# Exploring a minibinder for a Bacillota HD domain-containing protein

A lone tyrosine marks the binding site on this HD domain-containing protein from Bacillota. It sits in a glutamate-rich loop, near helices that mix charged and nonpolar side chains.

Target sequence: MSVMNTFYGRTFDPMEMTEENVALEDIARALSLLCRGGGHIRHFYSVAQHSINCAKEAKARELPERMQLACLLHDASEAYISDIIRPVKEHLNNYLEIEAKIMSAVWKHFHLENLTEEEQQTWKEIDDAVLVYEFRHLMTGSLEMEAQELYSEPDVSERNWREIETEFQQWAERLICR

Starting minibinder, 63 residues: SLEEFLVALQRYLNRFFKELAKEAKGKEEKGFYAELNMKSFRFIRKILKKLFGEKYARPRDIF

This is the structural model for those sequences.
């Protein structure tokens, strides 16, 4: 059993995550410091900035606030387990199982544990569309994928990570249903 | 070819529904066209993947 400390003094065991371990400020800070794409991009671009762009797209599509929040939080498990690039991660079954359990705790904490299959497909498709935009603007390779055109324009500029941390938290606070 | 037709259809419908949403008179109508856009894109991608393989898989599986 391994216990970690967040910057704000909360403890968690990634192997035994519960909704009580989850806190928005811990997520916002960790995700704003995690770089996308394994760092193989033109400049720093955080998981938090990506998540904000997904929420913006959901809003631009006139989706309910619960879906905007789901888009904002869909990668929040990475605040507790970090990210591994897909070619490696797909061979790490235990990582995938642990990540799914952490994400379940995140969903429960924010009252999103009952997203329907359609709602889950929706945030995944928004993530896909934003990802293709990110690839085209942040990476040097070619992309042969078809993607849905976005209703928003993702902000893929190099931003101060503390500004993104603040923006992520503000987005979440506006969307949290109490 | 069928493949080329389906890709062209997907692109057309994507643009078509996006343009309809721009001309919509309210949030509800705009949201309706965005929903149709998403569902039509999903449907055609499923067909392309089934008939022509994993090059039409979701981008997440590549990244």
């Amino acid at each position: 059993m391994s216990v970690m400390n967040t910057f704000y003094g909360r403890t968690f065991d990634p192997m035994e995550m519960t909704e009580e371990n989850v806190a928005l400020e811990d997520i916002a800070r960790a995700l704003s410091l995690l770089c996308r794409g394994g760092g193989h991009i033109r400049h720093f671009y955080s998981v938090a900035q990506h998540s904000i762009n997904c929420a913006k797209e959901a809003k631009a599509r006139e989706l309910p606030e619960r879906m905007q929040l789901a888009c904002l939080l869909h990668d929040a498990s990475e605040a507790y387990i970090s990210d591994i690039i897909r070619p490696v991660k797909e061979h790490l079954n235990n990582y995938l199982e642990i990540e799914a359990k952490i994400m379940s705790a995140v969903w429960k904490h924010f009252h999103l544990e009952n997203l329907t299959e359609e709602e889950q497909q929706t945030w995944k498709e928004i993530d896909d569309a934003v990802l293709v935009y990110e690839f085209r603007h942040l990476m040097t390779g070619s992309l042969e994928m078809e993607a849905q055109e976005l209703y928003s324009e993702p902000d893929v500029s190099e931003r101060n990570w503390r500004e993104i941390e603040t923006e992520f938290q503000q987005w979440a606070e506006r969307l949290i249903c109490r | 070819s069928l493949e080329e037709f389906l890709v062209a259809l997907q692109r057309y419908l994507n643009r078509f529904f996006k343009e309809l949403a721009k001309e919509a008179k309210g949030k509800e109508e705009k949201g309706f066209y965005a929903e149709l856009n998403m569902k039509s894109f999903r449907f055609i991608r499923k067909i392309l993947k089934k008939l022509f393989g994993e090059k039409y898989a979701r981008p997440r599986d590549i990244f």

Every structure and outcome here comes from computation, not from measurement.

The binder's first helix lies along the target loop from E146 to Y151. Its second helix reaches target R61, E62 and T122, and its tail runs past target D128 to L131 and F135. Each mutant is built on and compared with the working design, the best so far, and its replacements are kept only if it does better.

## N14S and A34I

What follows from shrinking a residue in helix 1 and enlarging one in helix 2?

Prediction: N14S with A34I performs about the same in silico. Serine keeps the hydrogen bond to the target's E149 backbone but loses asparagine's packing. Isoleucine meets target R61 and Y151, as alanine does.

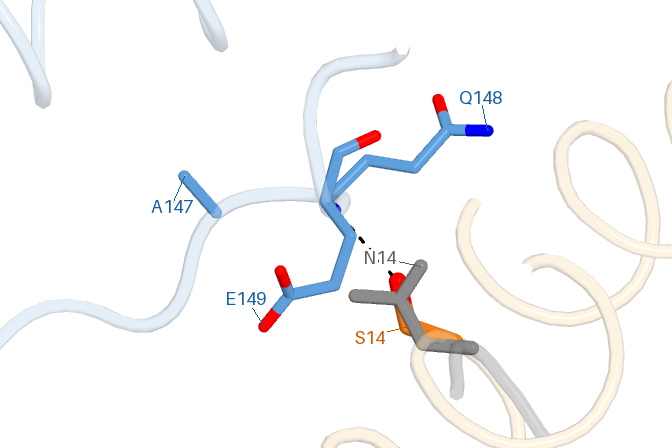
N14S near target A147, Q148 and E149, with the old side chain gray, the new one orange and target residues blue. Each close-up shows one of several predicted models, with close polar atoms joined by dashes; a bond that most other predictions lack is treated as absent in the text.

## K18R and P59L

How do arginine in helix 1 and leucine in the tail fare?

Prediction: K18R with P59L is predicted to weaken binding greatly. The original lysine pairs with target E149, and the proline rests against target D128, V132 and M145. Losing proline's rigid ring may loosen the tail, but the mutant cannot be placed reliably.

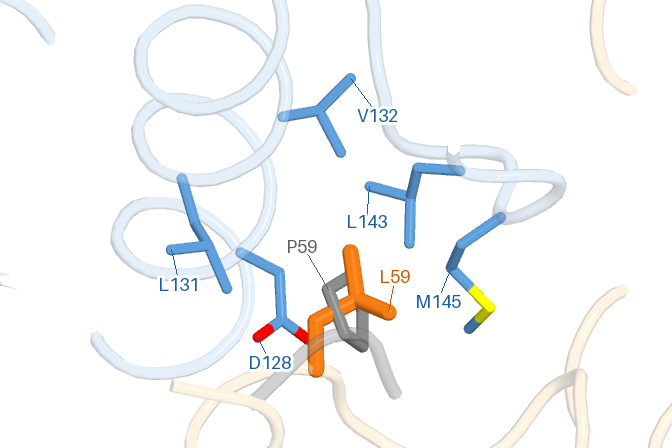
P59L beside target D128, V132 and M145.

## K18R and F63W

What if that arginine accompanies a larger terminal ring?

Prediction: K18R with F63W underperforms in silico. Arginine preserves the salt bridge to target E149 but leaves Y151. Tryptophan retains target M139 while trading L131, F135 and a backbone hydrogen bond with R86 for R36, G37 and I41. The ring may be too large for phenylalanine's niche.

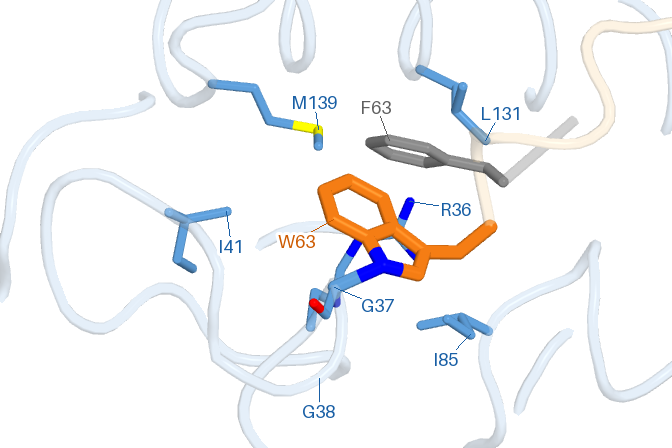
F63W among target R36, G37, I41, L131 and M139.

## N14T and R42H

What do threonine in helix 1 and histidine in helix 2 bring?

Prediction: N14T with R42H is predicted to diminish binding sharply. No dependable pose emerges. Histidine, shorter and mostly neutral, probably cannot reproduce arginine's salt bridges to target E118 and E125, though threonine may contribute too.

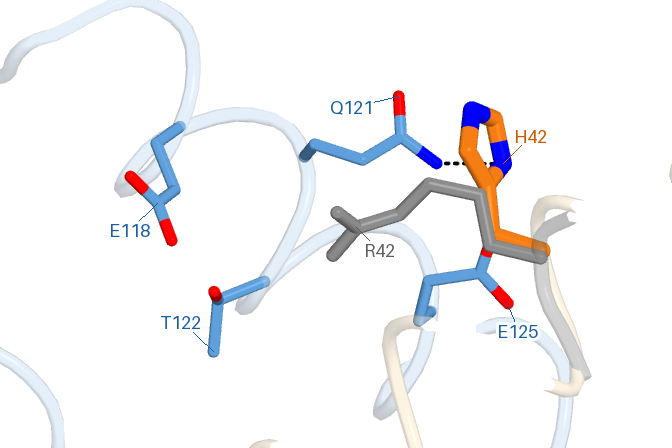
R42H near target E118, Q121, T122 and E125.

## K30Y and R60E

What happens when helix 2 and the tail each give up a basic residue?

Prediction: K30Y with R60E underperforms badly in silico. The original K30 pairs with target E62, and R60 with target D75 and D127. The mutant's placement is uncertain, but tyrosine lacks the positive charge and glutamate may repel the aspartates.

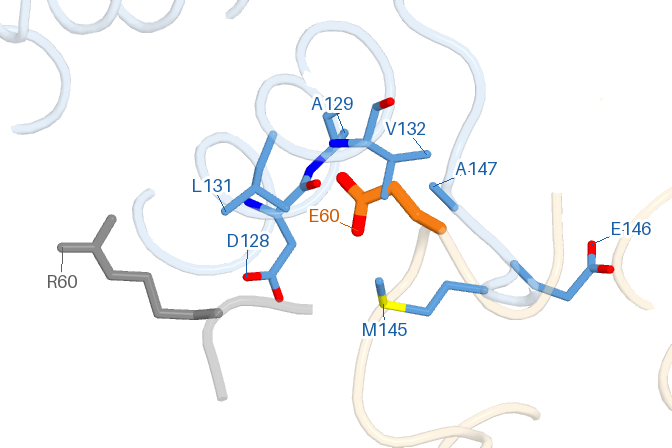
R60E in an overlay with target D128, L131, V132 and M145.

## D61E

Does lengthening an acid in the tail matter?

Prediction: D61E is predicted to weaken binding. Either acid only grazes target R86, and glutamate also brushes P87, which explains little. Farther away, binder V7 leaves target E146 and binder N14 loses its hydrogen bond.

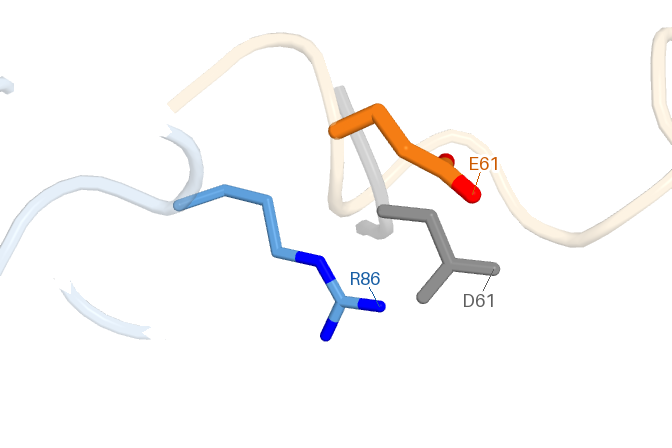
D61E beside target R86.

## R60E and I62V

How does the tail respond to a charge reversal plus a smaller nonpolar residue?

Prediction: R60E with I62V is predicted to weaken binding severely. Valine might reach target M145 less well than isoleucine, but no trustworthy pose shows this. Both R60E mutants fare poorly, suggesting a cost to losing the salt bridges with target D75 and D127.

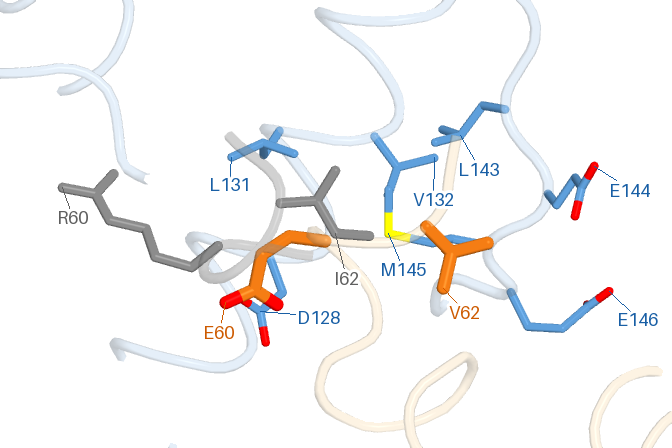
R60E and I62V in an overlay with target D128, L131, L143 and M145.

## G31Q and R58A

What comes of adding a side chain to helix 2 while trimming one in the tail?

Prediction: In silico, G31Q with R58A underperforms. Glutamine settles against target E62, but binder K30 loses its salt bridge there. Alanine gives up another, to target D128. The added packing may not repay the lost charge pairs.

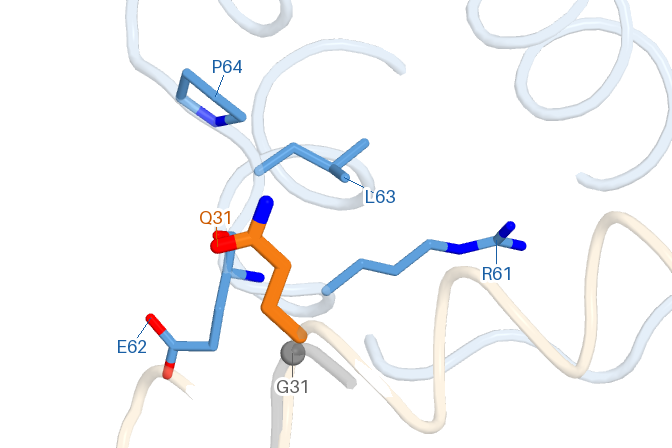
G31Q near target R61, E62, L63 and P64.

## Q10M

Does methionine suit this spot in helix 1?

Prediction: Q10M is predicted to diminish binding. Methionine presses against target E146, which glutamine only skims, but a nonpolar chain probably offers an acid little. Elsewhere, binder K30 loses its salt bridge and binder I62 leaves target M145.

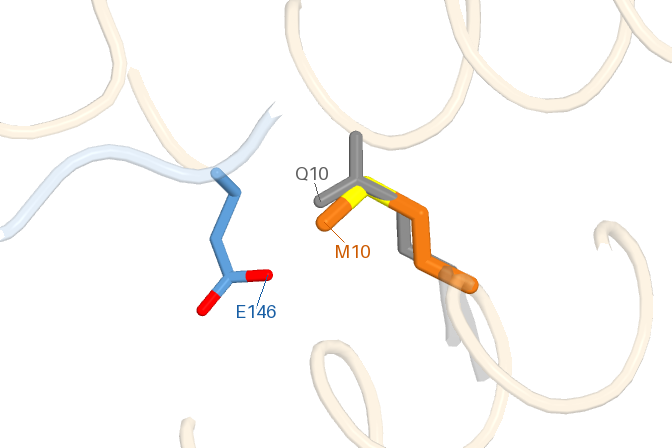
Q10M beside target E146.

## P59A

What does alanine do in place of the tail's proline?

Prediction: P59A underperforms in silico. Alanine still touches target D128 and M145 but misses V132. This single replacement suggests that the ring matters, through its nonpolar surface, its stiffness or both.

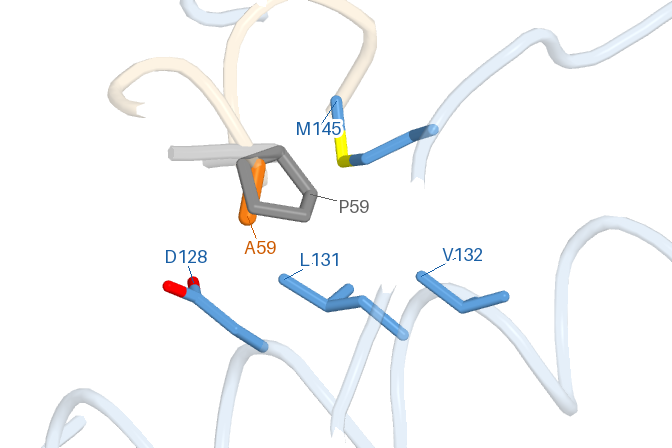
P59A with target D128, L131, V132 and M145.

## N37S and M38L

What if two neighbours in helix 2 get shorter?

Prediction: N37S with M38L is predicted to diminish binding greatly. The original asparagine hydrogen-bonds to target Q148 and Y151, while methionine lies against target R61, T122 and I126. Shorter chains may not reach, although the mutant's position is unresolved.

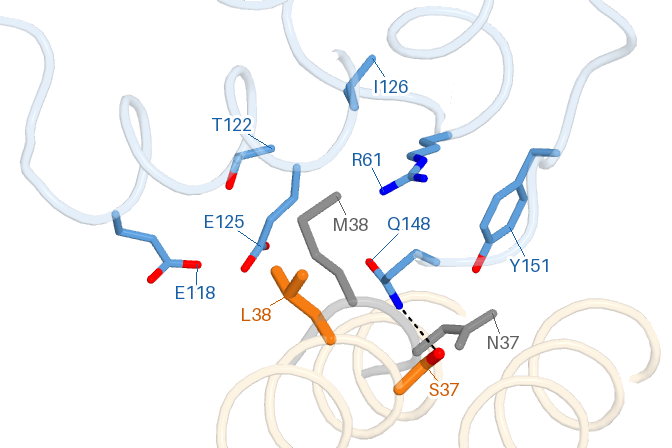
M38L and N37S near target R61, T122, I126, Q148 and Y151.

## F17Y and E35M

How do an added hydroxyl in helix 1 and a methionine in helix 2 play out?

Prediction: F17Y with E35M is predicted to strengthen binding, and both enter the working design. Where glutamate has no lasting contact, methionine nestles against target L63, P64, E119 and T122. Tyrosine loses phenylalanine's faint touch on target Y151. New packing and one less acid near an acidic surface are plausible causes, though neither replacement is tested alone.

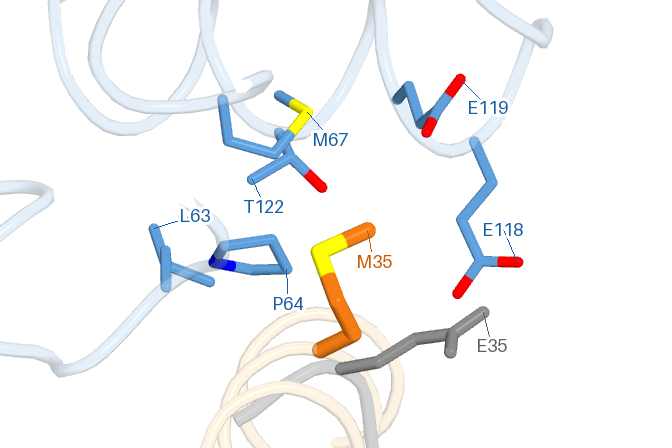
E35M in an overlay with target L63, P64, E119 and T122.

## N14S and D61Y

What results from serine in helix 1 and an aromatic ring in the tail?

Prediction: N14S with D61Y underperforms the new working design in silico. Position 14 switches its hydrogen bond from target Y151 to the E149 backbone, and tyrosine finds target L143. The binder shifts, however, and its M35 loses target L63 and P64, which may outweigh the gains.

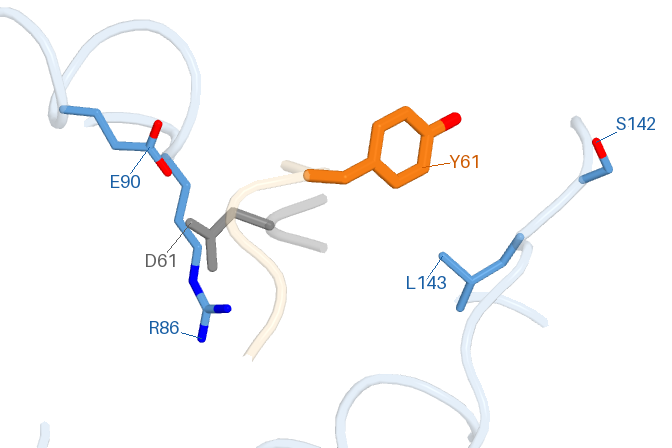
D61Y near target R86, E90, S142 and L143.

## D61N

What is the effect of neutralizing the tail's aspartate?

Prediction: D61N is predicted to weaken binding. Like aspartate, asparagine scarcely meets the target, yet the binder moves and its M35 leaves target L63. Aspartate may act indirectly, perhaps by shaping the tail.

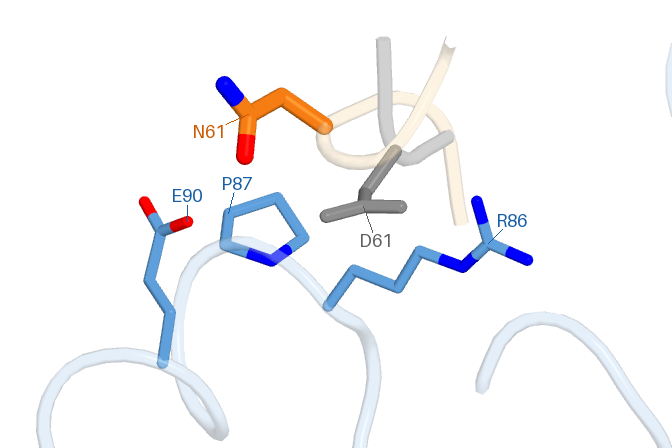
D61N beside target R86, P87 and E90.

## N14A and A34M

How does alanine in helix 1 combine with methionine in helix 2?

Prediction: N14A with A34M underperforms by a wide margin in silico. Alanine forfeits the hydrogen bond to target Y151, and position 34 moves from target L63 to R61 and Y151. Binder M35 loses target L63, P64 and E119, possibly displaced by its larger neighbour.

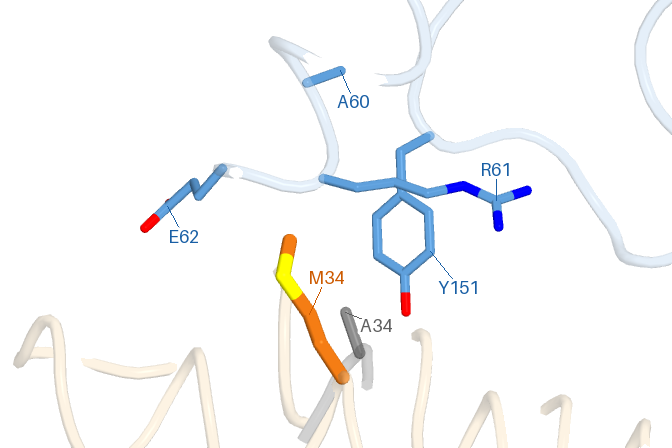
A34M in an overlay with target A60, R61, E62 and Y151.

## G26S and Y33I

What do serine in the connecting loop and isoleucine in helix 2 change?

Prediction: G26S with Y33I is predicted to boost binding, and both are carried forward. Neither position holds a contact with the target before or after. Binder R11 regains its salt bridge to target E146, while binder R42 loses one to target E125, so the contacts give no clear explanation.

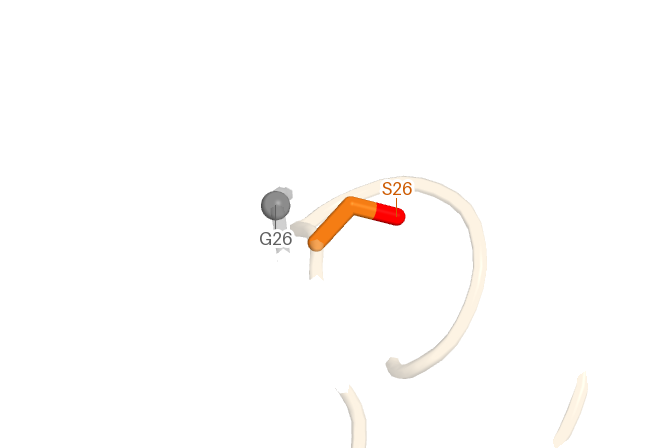
G26S, with no target residue near enough to draw.

## R42T and P59K

What if helix 2 loses a positive charge and the tail gains one?

Prediction: R42T with P59K is predicted to weaken binding sharply. Threonine keeps target Q121 but loses E125 and a hydrogen bond to T122. Lysine keeps target M145 but loses D128 and V132. Both probably cost support along the same target helix.

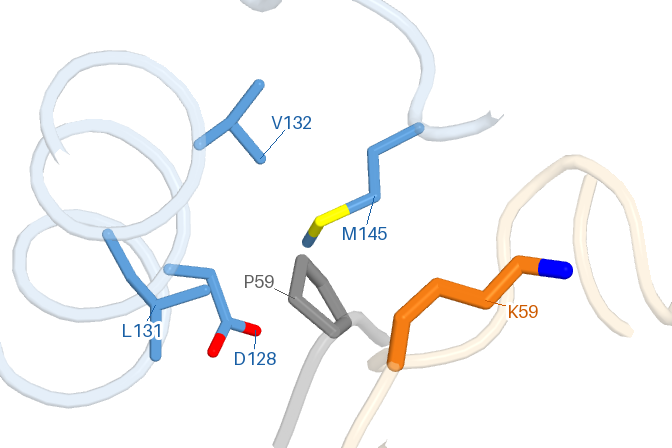
P59K near target D128, L131, V132 and M145.

## F32K

How does lysine compare with an aromatic ring in helix 2?

Prediction: F32K outperforms in silico and joins the working design. Neither side chain steadily touches the target. Elsewhere, binder K18 gains a salt bridge to target E149 and binder K27 meets target E62, while binder R11 loses its bridge. Extra positive charge may suit this acidic site, but no direct contact shows it.

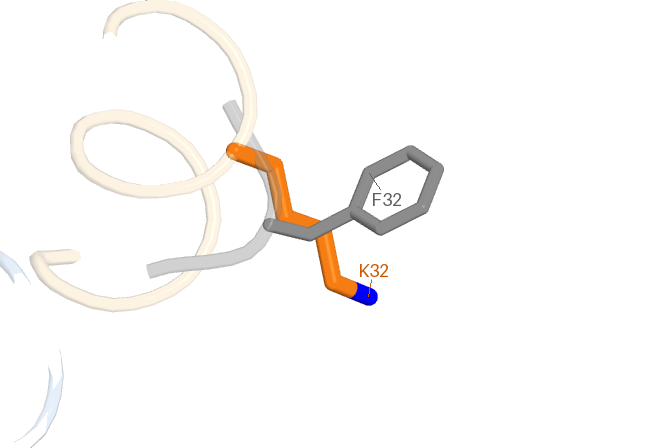
F32K, with no target residue close enough to show.

## What the target asks of a binder

The best design carries F17Y, G26S, F32K, Y33I and E35M. It far outperforms the start in silico, with a confidently predicted interface.

Final sequence: SLEEFLVALQRYLNRFYKELAKEAKSKEEKGKIAMLNMKSFRFIRKILKKLFGEKYARPRDIF

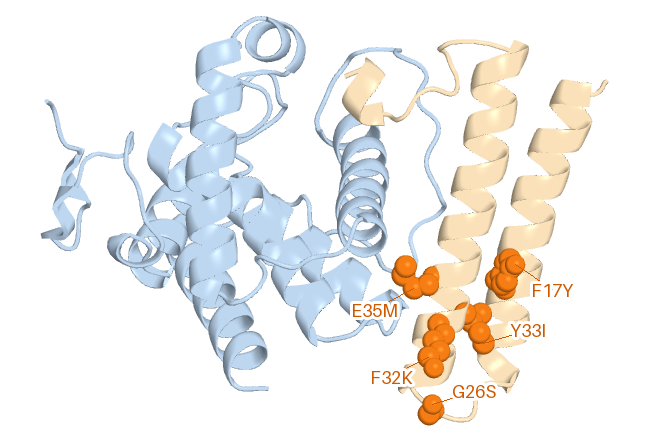
The whole final complex, target pale blue and binder pale orange, with side chains that differ from the start as orange spheres.

The predictions favor long basic side chains facing the target's acids: binder K18 at target E149, R42 at E118 and E125, R58 at D128, and R60 at D127. They also favor hydrogen-bonding residues along the target's Q148 to Y151 stretch, supplied by binder N14 and N37.

For packing, they favor flexible methionines at binder positions 35 and 38 around target T122, and binder F41 against target A147 and Q148. In the tail, they favor P59 against target V132, I62 against target M145, and F63 on the target's nonpolar L131, F135 and M139.

The predictions disfavor replacing binder P59 or D61, or placing methionine at position 10. Paired replacements also caution against an acid at 60, shorter chains at 37, 38, 42 or 58, and tryptophan at 63. Positions without direct contacts deserve attention too, since M35 is the only retained replacement that steadily touches the target.